# Substitutions in a minibinder against Gem-associated protein 7

The target was Gem-associated protein 7 from Papilionoidea, possibly a single domain of it.

Target sequence: MKSESNDDQLSSKQDARAKLRESFLKAVNSLHGESCSIFTYEQSKLTGTFSSWKPDGSEVLIHDMKTPANIVMTSALLRTPDILAIQFDNPVVLKI

Starting minibinder: MKPEDLLEIIKGNKKIHLFLSDDIIVEFDNYKDLRKYVKKLKKEDPEFGLYFYLVEIEDDGKKYPILVPPEYILN

Modelled complex:
């Protein structure tokens, strides 16, 4: 009989989500140091070097971020809801 | 490049890879099938919570990663 408690099934489902999120962040963070273009909802195009994505998905750290006015910020923390897309400028071999 | 141009690039690709993790990669022959899959993901686990999806597109024979929110794909 396979009737563990519902707490066991919920815990197993939560474990699977955590592992998938961890593996996704690993793939994304393998892009550390890659040049990228960041498109915002206000139709600005920013450029910079991708550093990392916060594990809860709320913010992205960009180094040497350049604005359309040619202002360079050594380090910029961008809020995820403000970002429409991030396109990486060069081909990247993603780790498998 | 404008935001609308990026979506048009994704829509024009005939081979699109969606990376759900470093081990789980889903291939689509077109944007429509990608969109159906993303809609299904959002419906089946709305609390899964990847704010961005990692999509690989091809330009001039080279493959480039793009991070886009699912809402961008679902438009």
């Amino acid at each position: 009989m396979k009737s563990e408690s519902n707490d066991d099934q919920l815990s197993s489902k939560q474990d699977a989500r955590a592992k998938l999120r961890e593996s996704f962040l690993k793939a994304v963070n393998s892009l550390h140091g890659e040049s990228c273009s960041i498109f915002t909802y206000e139709q600005s195009k920013l450029t910079g070097t991708f550093s990392s994505w916060k594990p809860d998905g709320s913010e992205v750290l960009i180094h040497d971020m350049k604005t359309p006015a040619n202002i360079v910020m050594t380090s910029a923390l961008l809020r995820t809801p403000d970002i429409l897309a991030i396109q990486f400028d060069n081909p990247v071999v993603l780790k498998i | 490049m404008k935001p609308e141009d990026l979506l048009e690039i994704i829509k024009g690709n005939k081979k699109i890879h969606l990376f759900l993790s470093d081990d789980i990669i889903v291939e689509f022959d077109n944007y429509k099938d990608l969109r159906k899959y993303v809609k299904k993901l959002k419906k089946e686990d709305p609390e899964f919570g990847l704010y961005f999806y990692l999509v690989e597109i091809e330009d001039d024979g080279k493959k480039y990663p793009i991070l886009v929110p699912p809402e961008y794909i679902l438009n």

All structures and effects here were computed predictions, and none was tested experimentally.

## Asp22Trp and Leu54His

In the starting design, our initial reference, binder loop residue Asp22 formed a salt bridge with target Lys26, while Leu54, on the third strand, lay against target Phe24 and Leu94. The Asp22Trp and Leu54His variant showed greatly reduced predicted binding.

It could not be placed reliably on the target and was dropped. Losing a charge pair or putting polar histidine against a greasy patch could each have been responsible.

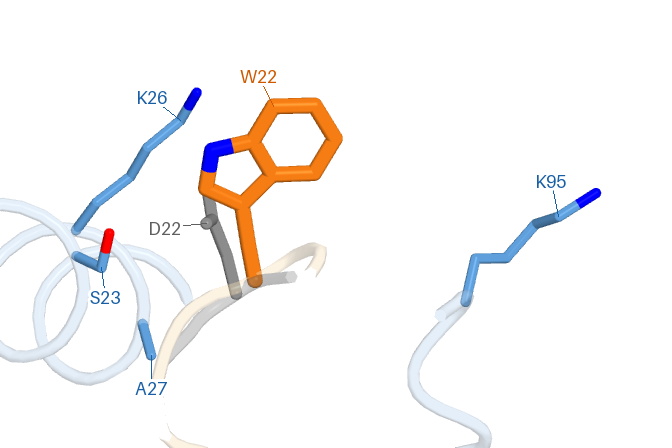
Asp22Trp, with the old side chain gray, the new one orange, and target Ser23, Lys26, Ala27 and Lys95 blue. Dashes in these pictures mark polar contacts in a single prediction; the text follows the consensus of the predictions, so the two can differ.

## Ser21Asp

Ser21, on the binder's first strand, rested against target Ser23. With Ser21Asp, the modelled grip neither tightened nor loosened appreciably, and the reference stayed.

The aspartate only grazed target Lys19 and Ser23, so its charge apparently found no firm partner.

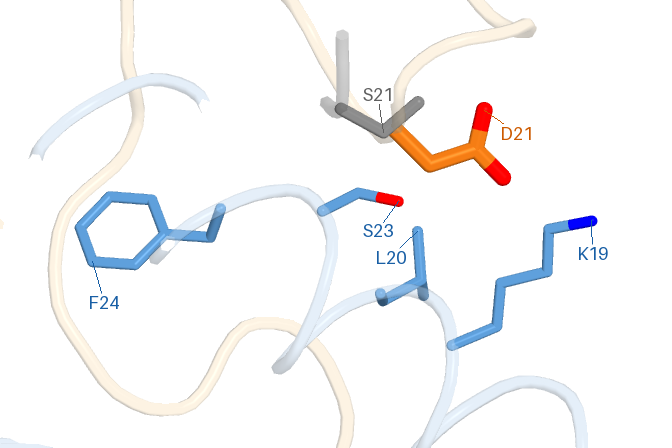
Ser21Asp beside target Lys19, Leu20, Ser23 and Phe24.

## Pro69Lys

Pro69, in the loop after the binder's fourth strand, made only glancing contact with target Leu84. Set against the reference, Pro69Lys was predicted to outperform it by a wide margin, and it became the new reference.

Lys69 lay against target Tyr41, hydrogen-bonded to the backbone of target Thr80 and Pro81, and made a main-chain hydrogen bond with target Leu84. Remember that proline has no amide hydrogen to donate. Replacing it probably extended the backbone pairing between the proteins, while the long lysine reached further acceptors.

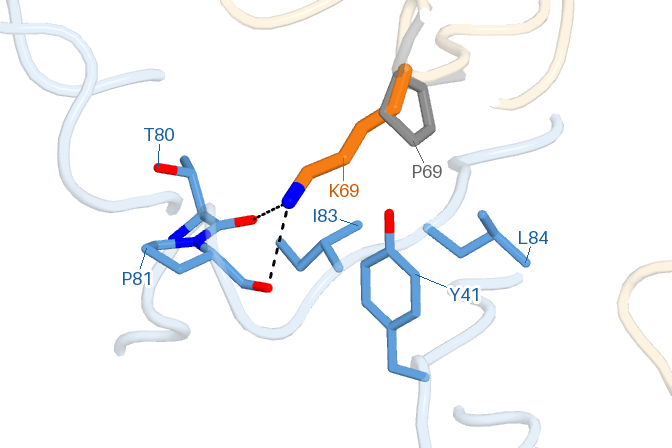
Pro69Lys among target Tyr41, Thr80, Pro81, Ile83 and Leu84.

## Ile66Met

On the binder's fourth strand, Ile66 sat against target Gln87. The Ile66Met variant showed reduced binding in the prediction and was set aside.

Methionine still met Gln87, so the contacts did not explain the decline. Isoleucine's particular shape may have supported the strand better.

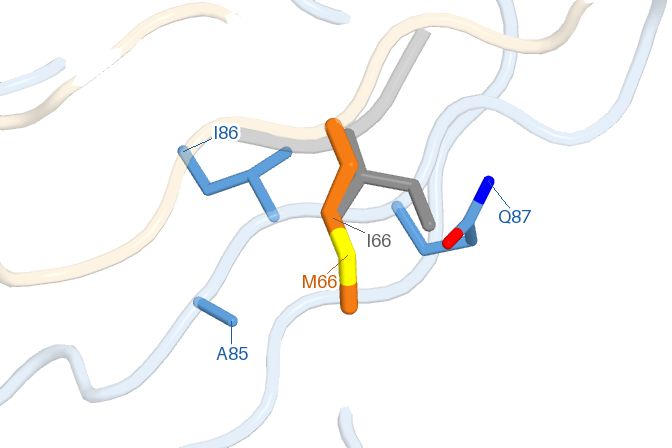
Ile66Met next to target Ala85, Ile86 and Gln87.

## Ile66Arg

Ile66Arg put a long, charged side chain in place of that same isoleucine beside target Gln87. The computed grip loosened, and isoleucine stayed.

Arginine kept the Gln87 contact and added a hydrogen bond to the backbone of target Phe88, while binder Phe19 shifted from target Ser23 and Ala27 to Leu94. The extra bond perhaps could not repay a poorer fit on the strand.

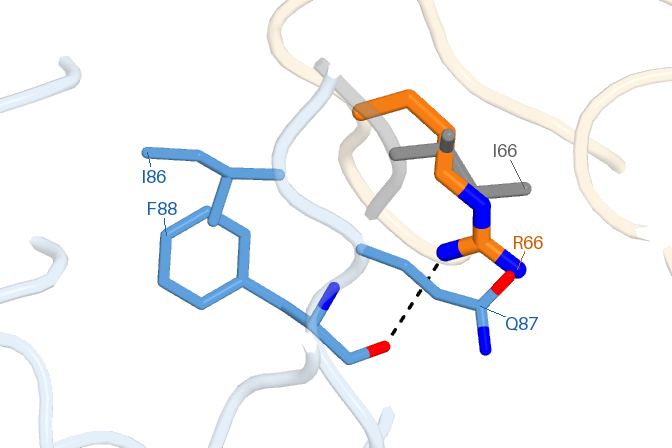
Ile66Arg with target Ile86, Gln87 and Phe88.

## Asp45Glu and Lys63Phe

Binder loop residue Asp45 formed a salt bridge with target Arg17, and Lys63, on the fourth strand, paired its backbone with target Val92. Together, Asp45Glu and Lys63Phe roughly matched the reference in predicted standing and were not kept.

Both interactions survived, plausibly because glutamate preserved the charge and the backbone bond needed no particular side chain.

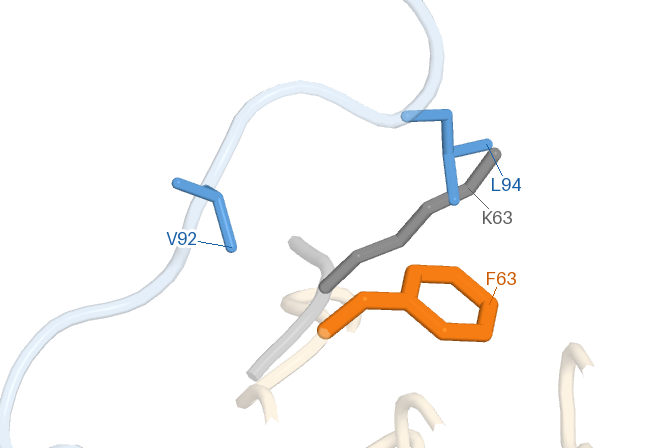
Lys63Phe near target Val92 and Leu94.

## Pro3Leu and Phe52Val

Pro3, in the binder's first helix, touched target Gln43 and Leu84, and loop residue Phe52 leaned on target Trp53 and Ile83. The Pro3Leu and Phe52Val variant showed essentially unchanged predicted binding, leaving the reference in place.

Leu3 met target Phe39 and Leu84, while the smaller Val52 held only Trp53. A gain at one site may have offset a loss at the other, but neither was tried alone.

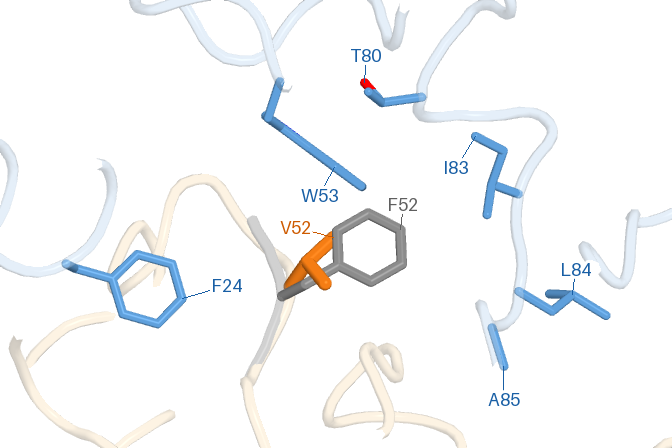
Phe52Val facing target Phe24, Trp53, Thr80 and Ile83.

## Tyr64Thr and Leu67Ile

Back on the binder's fourth strand, Tyr64 lay over target Asn90 and Pro91. Leu67 nestled among target Phe24, Val28, Trp53, Ile86 and Phe88, its backbone bonded to Ile86. With Tyr64Thr and Leu67Ile, the predicted grip tightened, and this variant became the reference.

Thr64 only skimmed the target from Phe88 to Pro91. Ile67 kept the backbone bond and all the packing except that on Ile86. Threonine and isoleucine both branch at the beta carbon and favor strands, so they may have steadied this segment, although we could not credit either separately.

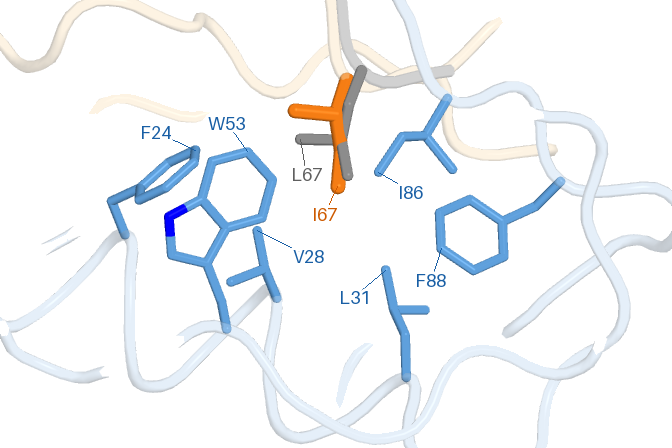
Leu67Ile amid target Phe24, Val28, Leu31, Trp53, Ile86 and Phe88.

## Leu20Ala

The binder's Leu20, on its first strand, only brushed the target's Leu20 and Ser23. Leu20Ala was predicted to underperform the reference and was discarded.

Alanine kept those faint contacts, but binder Phe19 left target Ser23 and Ala27 for Leu94. Leucine's bulk may have mattered mainly for holding the binder's own structure in position.

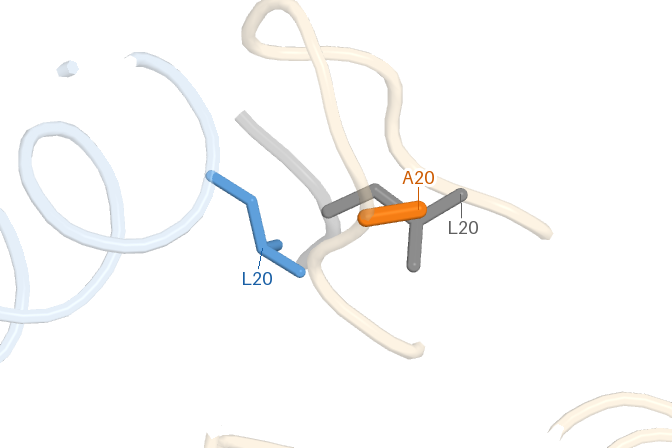
Binder Leu20Ala opposite the target's Leu20.

## Leu41Phe and Ile66Val

Leu41, in the binder's second helix, had no lasting contact with the target, and Ile66 now touched target Ile86 and Gln87 only lightly. The Leu41Phe and Ile66Val variant showed weaker computed binding and was not adopted.

Phe41 likewise found no steady partner, while Val66 settled against Gln87. Valine is also beta-branched, so either branching alone was insufficient here or the phenylalanine disturbed the binder's fold.

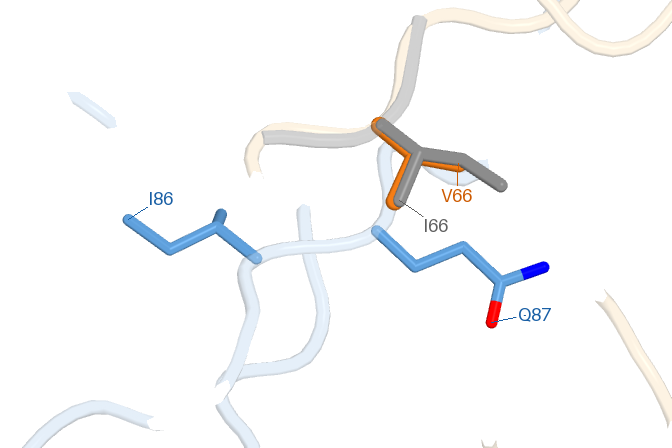
Ile66Val alongside target Ile86 and Gln87.

## Phe52Met

In this reference, binder loop residue Phe52 contacted target Phe24, Trp53, Thr80 and Ile83. Phe52Met loosened the modelled grip, so phenylalanine remained.

Methionine lost Phe24 and kept the others. A flat ring probably bridged the target's aromatic side chains better than a flexible chain could.

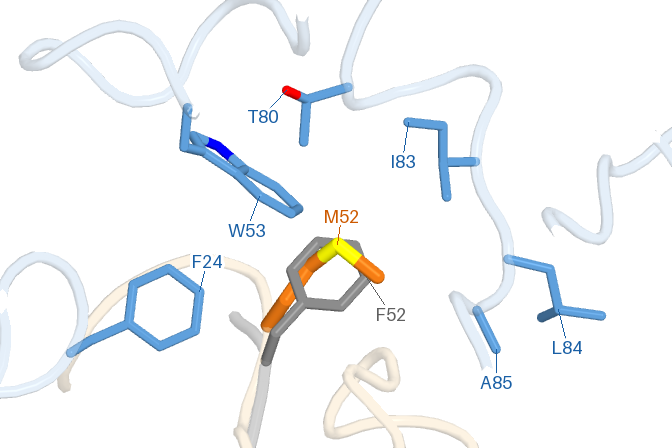
Phe52Met with target Phe24, Trp53, Thr80 and Ile83.

## Lys63Gln and Tyr72Phe

Binder Lys63 made its main-chain bond to target Val92, and Tyr72, in the third helix, rested on target Leu84. Lys63Gln with Tyr72Phe fell short of the reference in the prediction and was left behind.

Both contacts persisted and offered no explanation. The lysine's charge or the tyrosine's hydroxyl may have contributed indirectly.

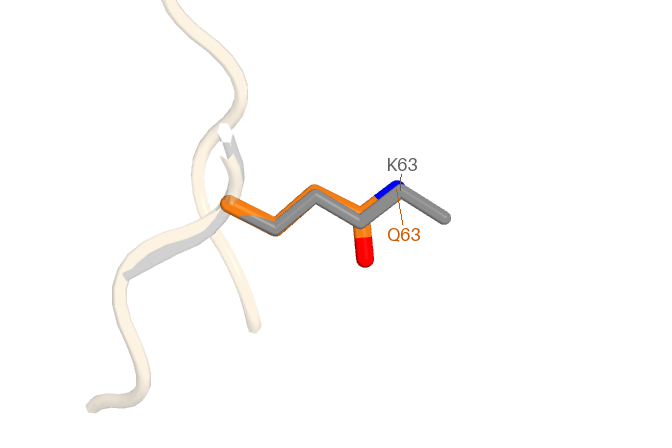
Lys63Gln, with no target residue close enough to be drawn.

## Ile9Met and Leu20Ser

Ile9, in the binder's first helix, just reached target Gln87, while binder Leu20 grazed target Leu20 and Ser23. The Ile9Met and Leu20Ser variant showed reduced predicted binding, and the reference held.

Met9 pressed more fully against Gln87 and Ser20 kept its faint contacts, but binder Met1 and Asp22 lost target Lys45 and Ile96, respectively. As with alanine, shrinking binder Leu20 was a plausible cause, though Met9 could have shared the blame.

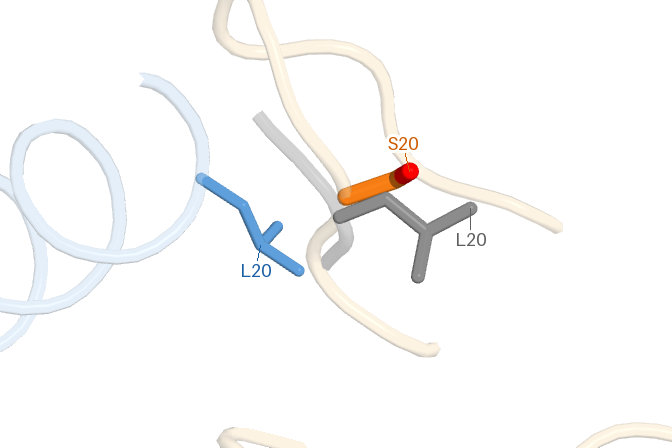
Binder Leu20Ser near the target's Leu20.

## Phe48Tyr and Leu50Tyr

In a binder loop, Phe48 lay on target Leu20, and Leu50 on target Arg21 and Phe24. With Phe48Tyr and Leu50Tyr, the expected grip stayed about the same, and neither substitution was carried forward.

The tyrosines kept the same partners, suggesting that this stretch of target helix had room for larger side chains but offered little reward for them.

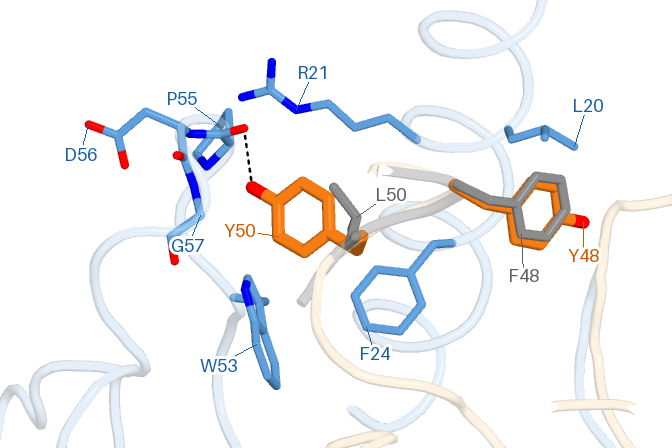
Phe48Tyr and Leu50Tyr with target residues including Leu20, Arg21, Phe24 and Trp53.

## Ile9Lys and Ile66Trp

Binder Ile9 and Ile66 both skimmed target Gln87, and Ile66 also brushed target Ile86. The combination of Ile9Lys and Ile66Trp was computed to underperform the reference and was dropped.

Lys9 stayed at the fringe and Trp66 lay against Gln87, but the backbone bond between binder Lys63 and target Val92 disappeared. The bulky ring may have disturbed the strand pairing, although its effect was not isolated.

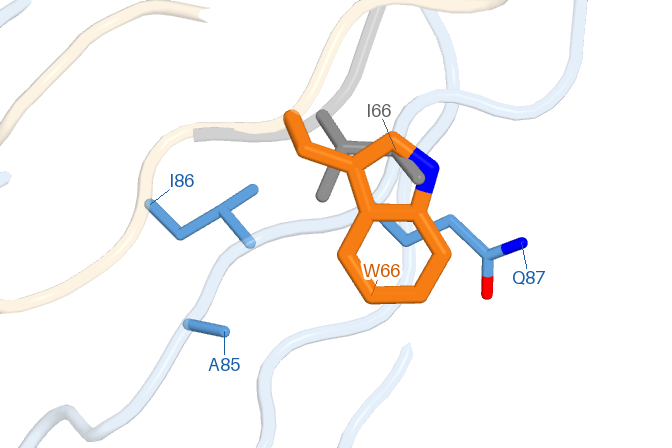
Ile66Trp beside target Ala85, Ile86 and Gln87.

## Phe52Leu and Tyr72Arg

Binder Phe52 spanned target Phe24, Trp53, Thr80 and Ile83, while Tyr72 leaned on target Leu84. The Phe52Leu and Tyr72Arg variant showed reduced modelled binding and was not retained.

Arg72 still met Leu84, but Leu52 lost Phe24 and Ile83. That echoed the methionine result and suggested the ring was missed, though arginine may also have carried a cost.

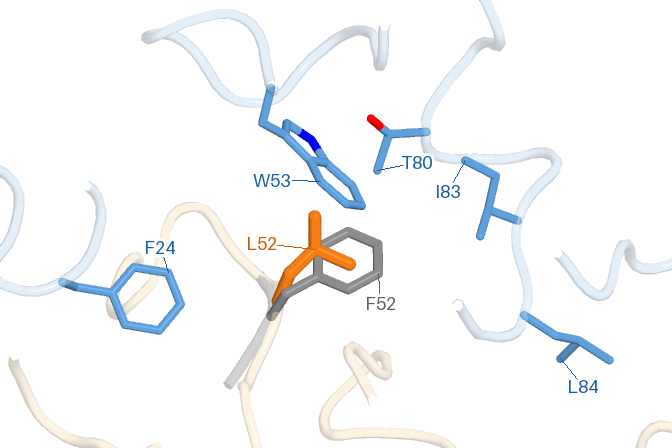
Phe52Leu among target Phe24, Trp53, Thr80, Ile83 and Leu84.

## Pro69Lys, Tyr64Thr and Leu67Ile together

The best design overall carried Pro69Lys, Tyr64Thr and Leu67Ile. It was predicted to be far better than the start, with a confidently modelled interface.

Final sequence: MKPEDLLEIIKGNKKIHLFLSDDIIVEFDNYKDLRKYVKKLKKEDPEFGLYFYLVEIEDDGKKTPIIVKPEYILN

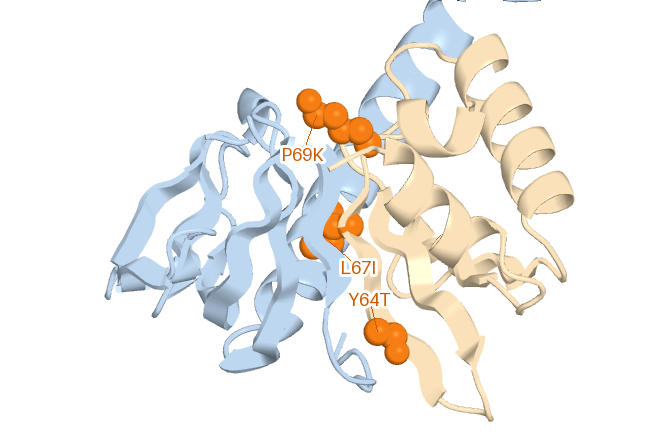
The whole final complex, with the target pale blue, the binder pale orange and the substituted side chains as orange spheres.

So what did this target want? The predictions favored a binder strand paired with the target's backbone, with binder positions 63, 65, 67 and 69 bonded to target Val92, Phe88, Ile86 and Leu84. The clearest preference was at 69, for lysine, with its backbone amide hydrogen and long reach, over proline. Threonine at 64 and isoleucine at 67 were favored as a pair.

Beside that strand, the favored design covered the target's hydrophobic face around Phe24, Trp53 and Phe88 with nonpolar side chains at binder positions 52, 54, 65 and 67. Phenylalanine was the safest choice at 52, although valine was tolerated alongside Pro3Leu in an earlier reference. Either acid at binder position 45 paired with target Arg17, and positions 48 and 50 accepted tyrosine.

The predictions argued against shrinking binder Leu20, replacing Ile66, combining Lys63Gln with Tyr72Phe and, above all, combining Asp22Trp with Leu54His. Even side chains that scarcely reached the target appeared worth keeping.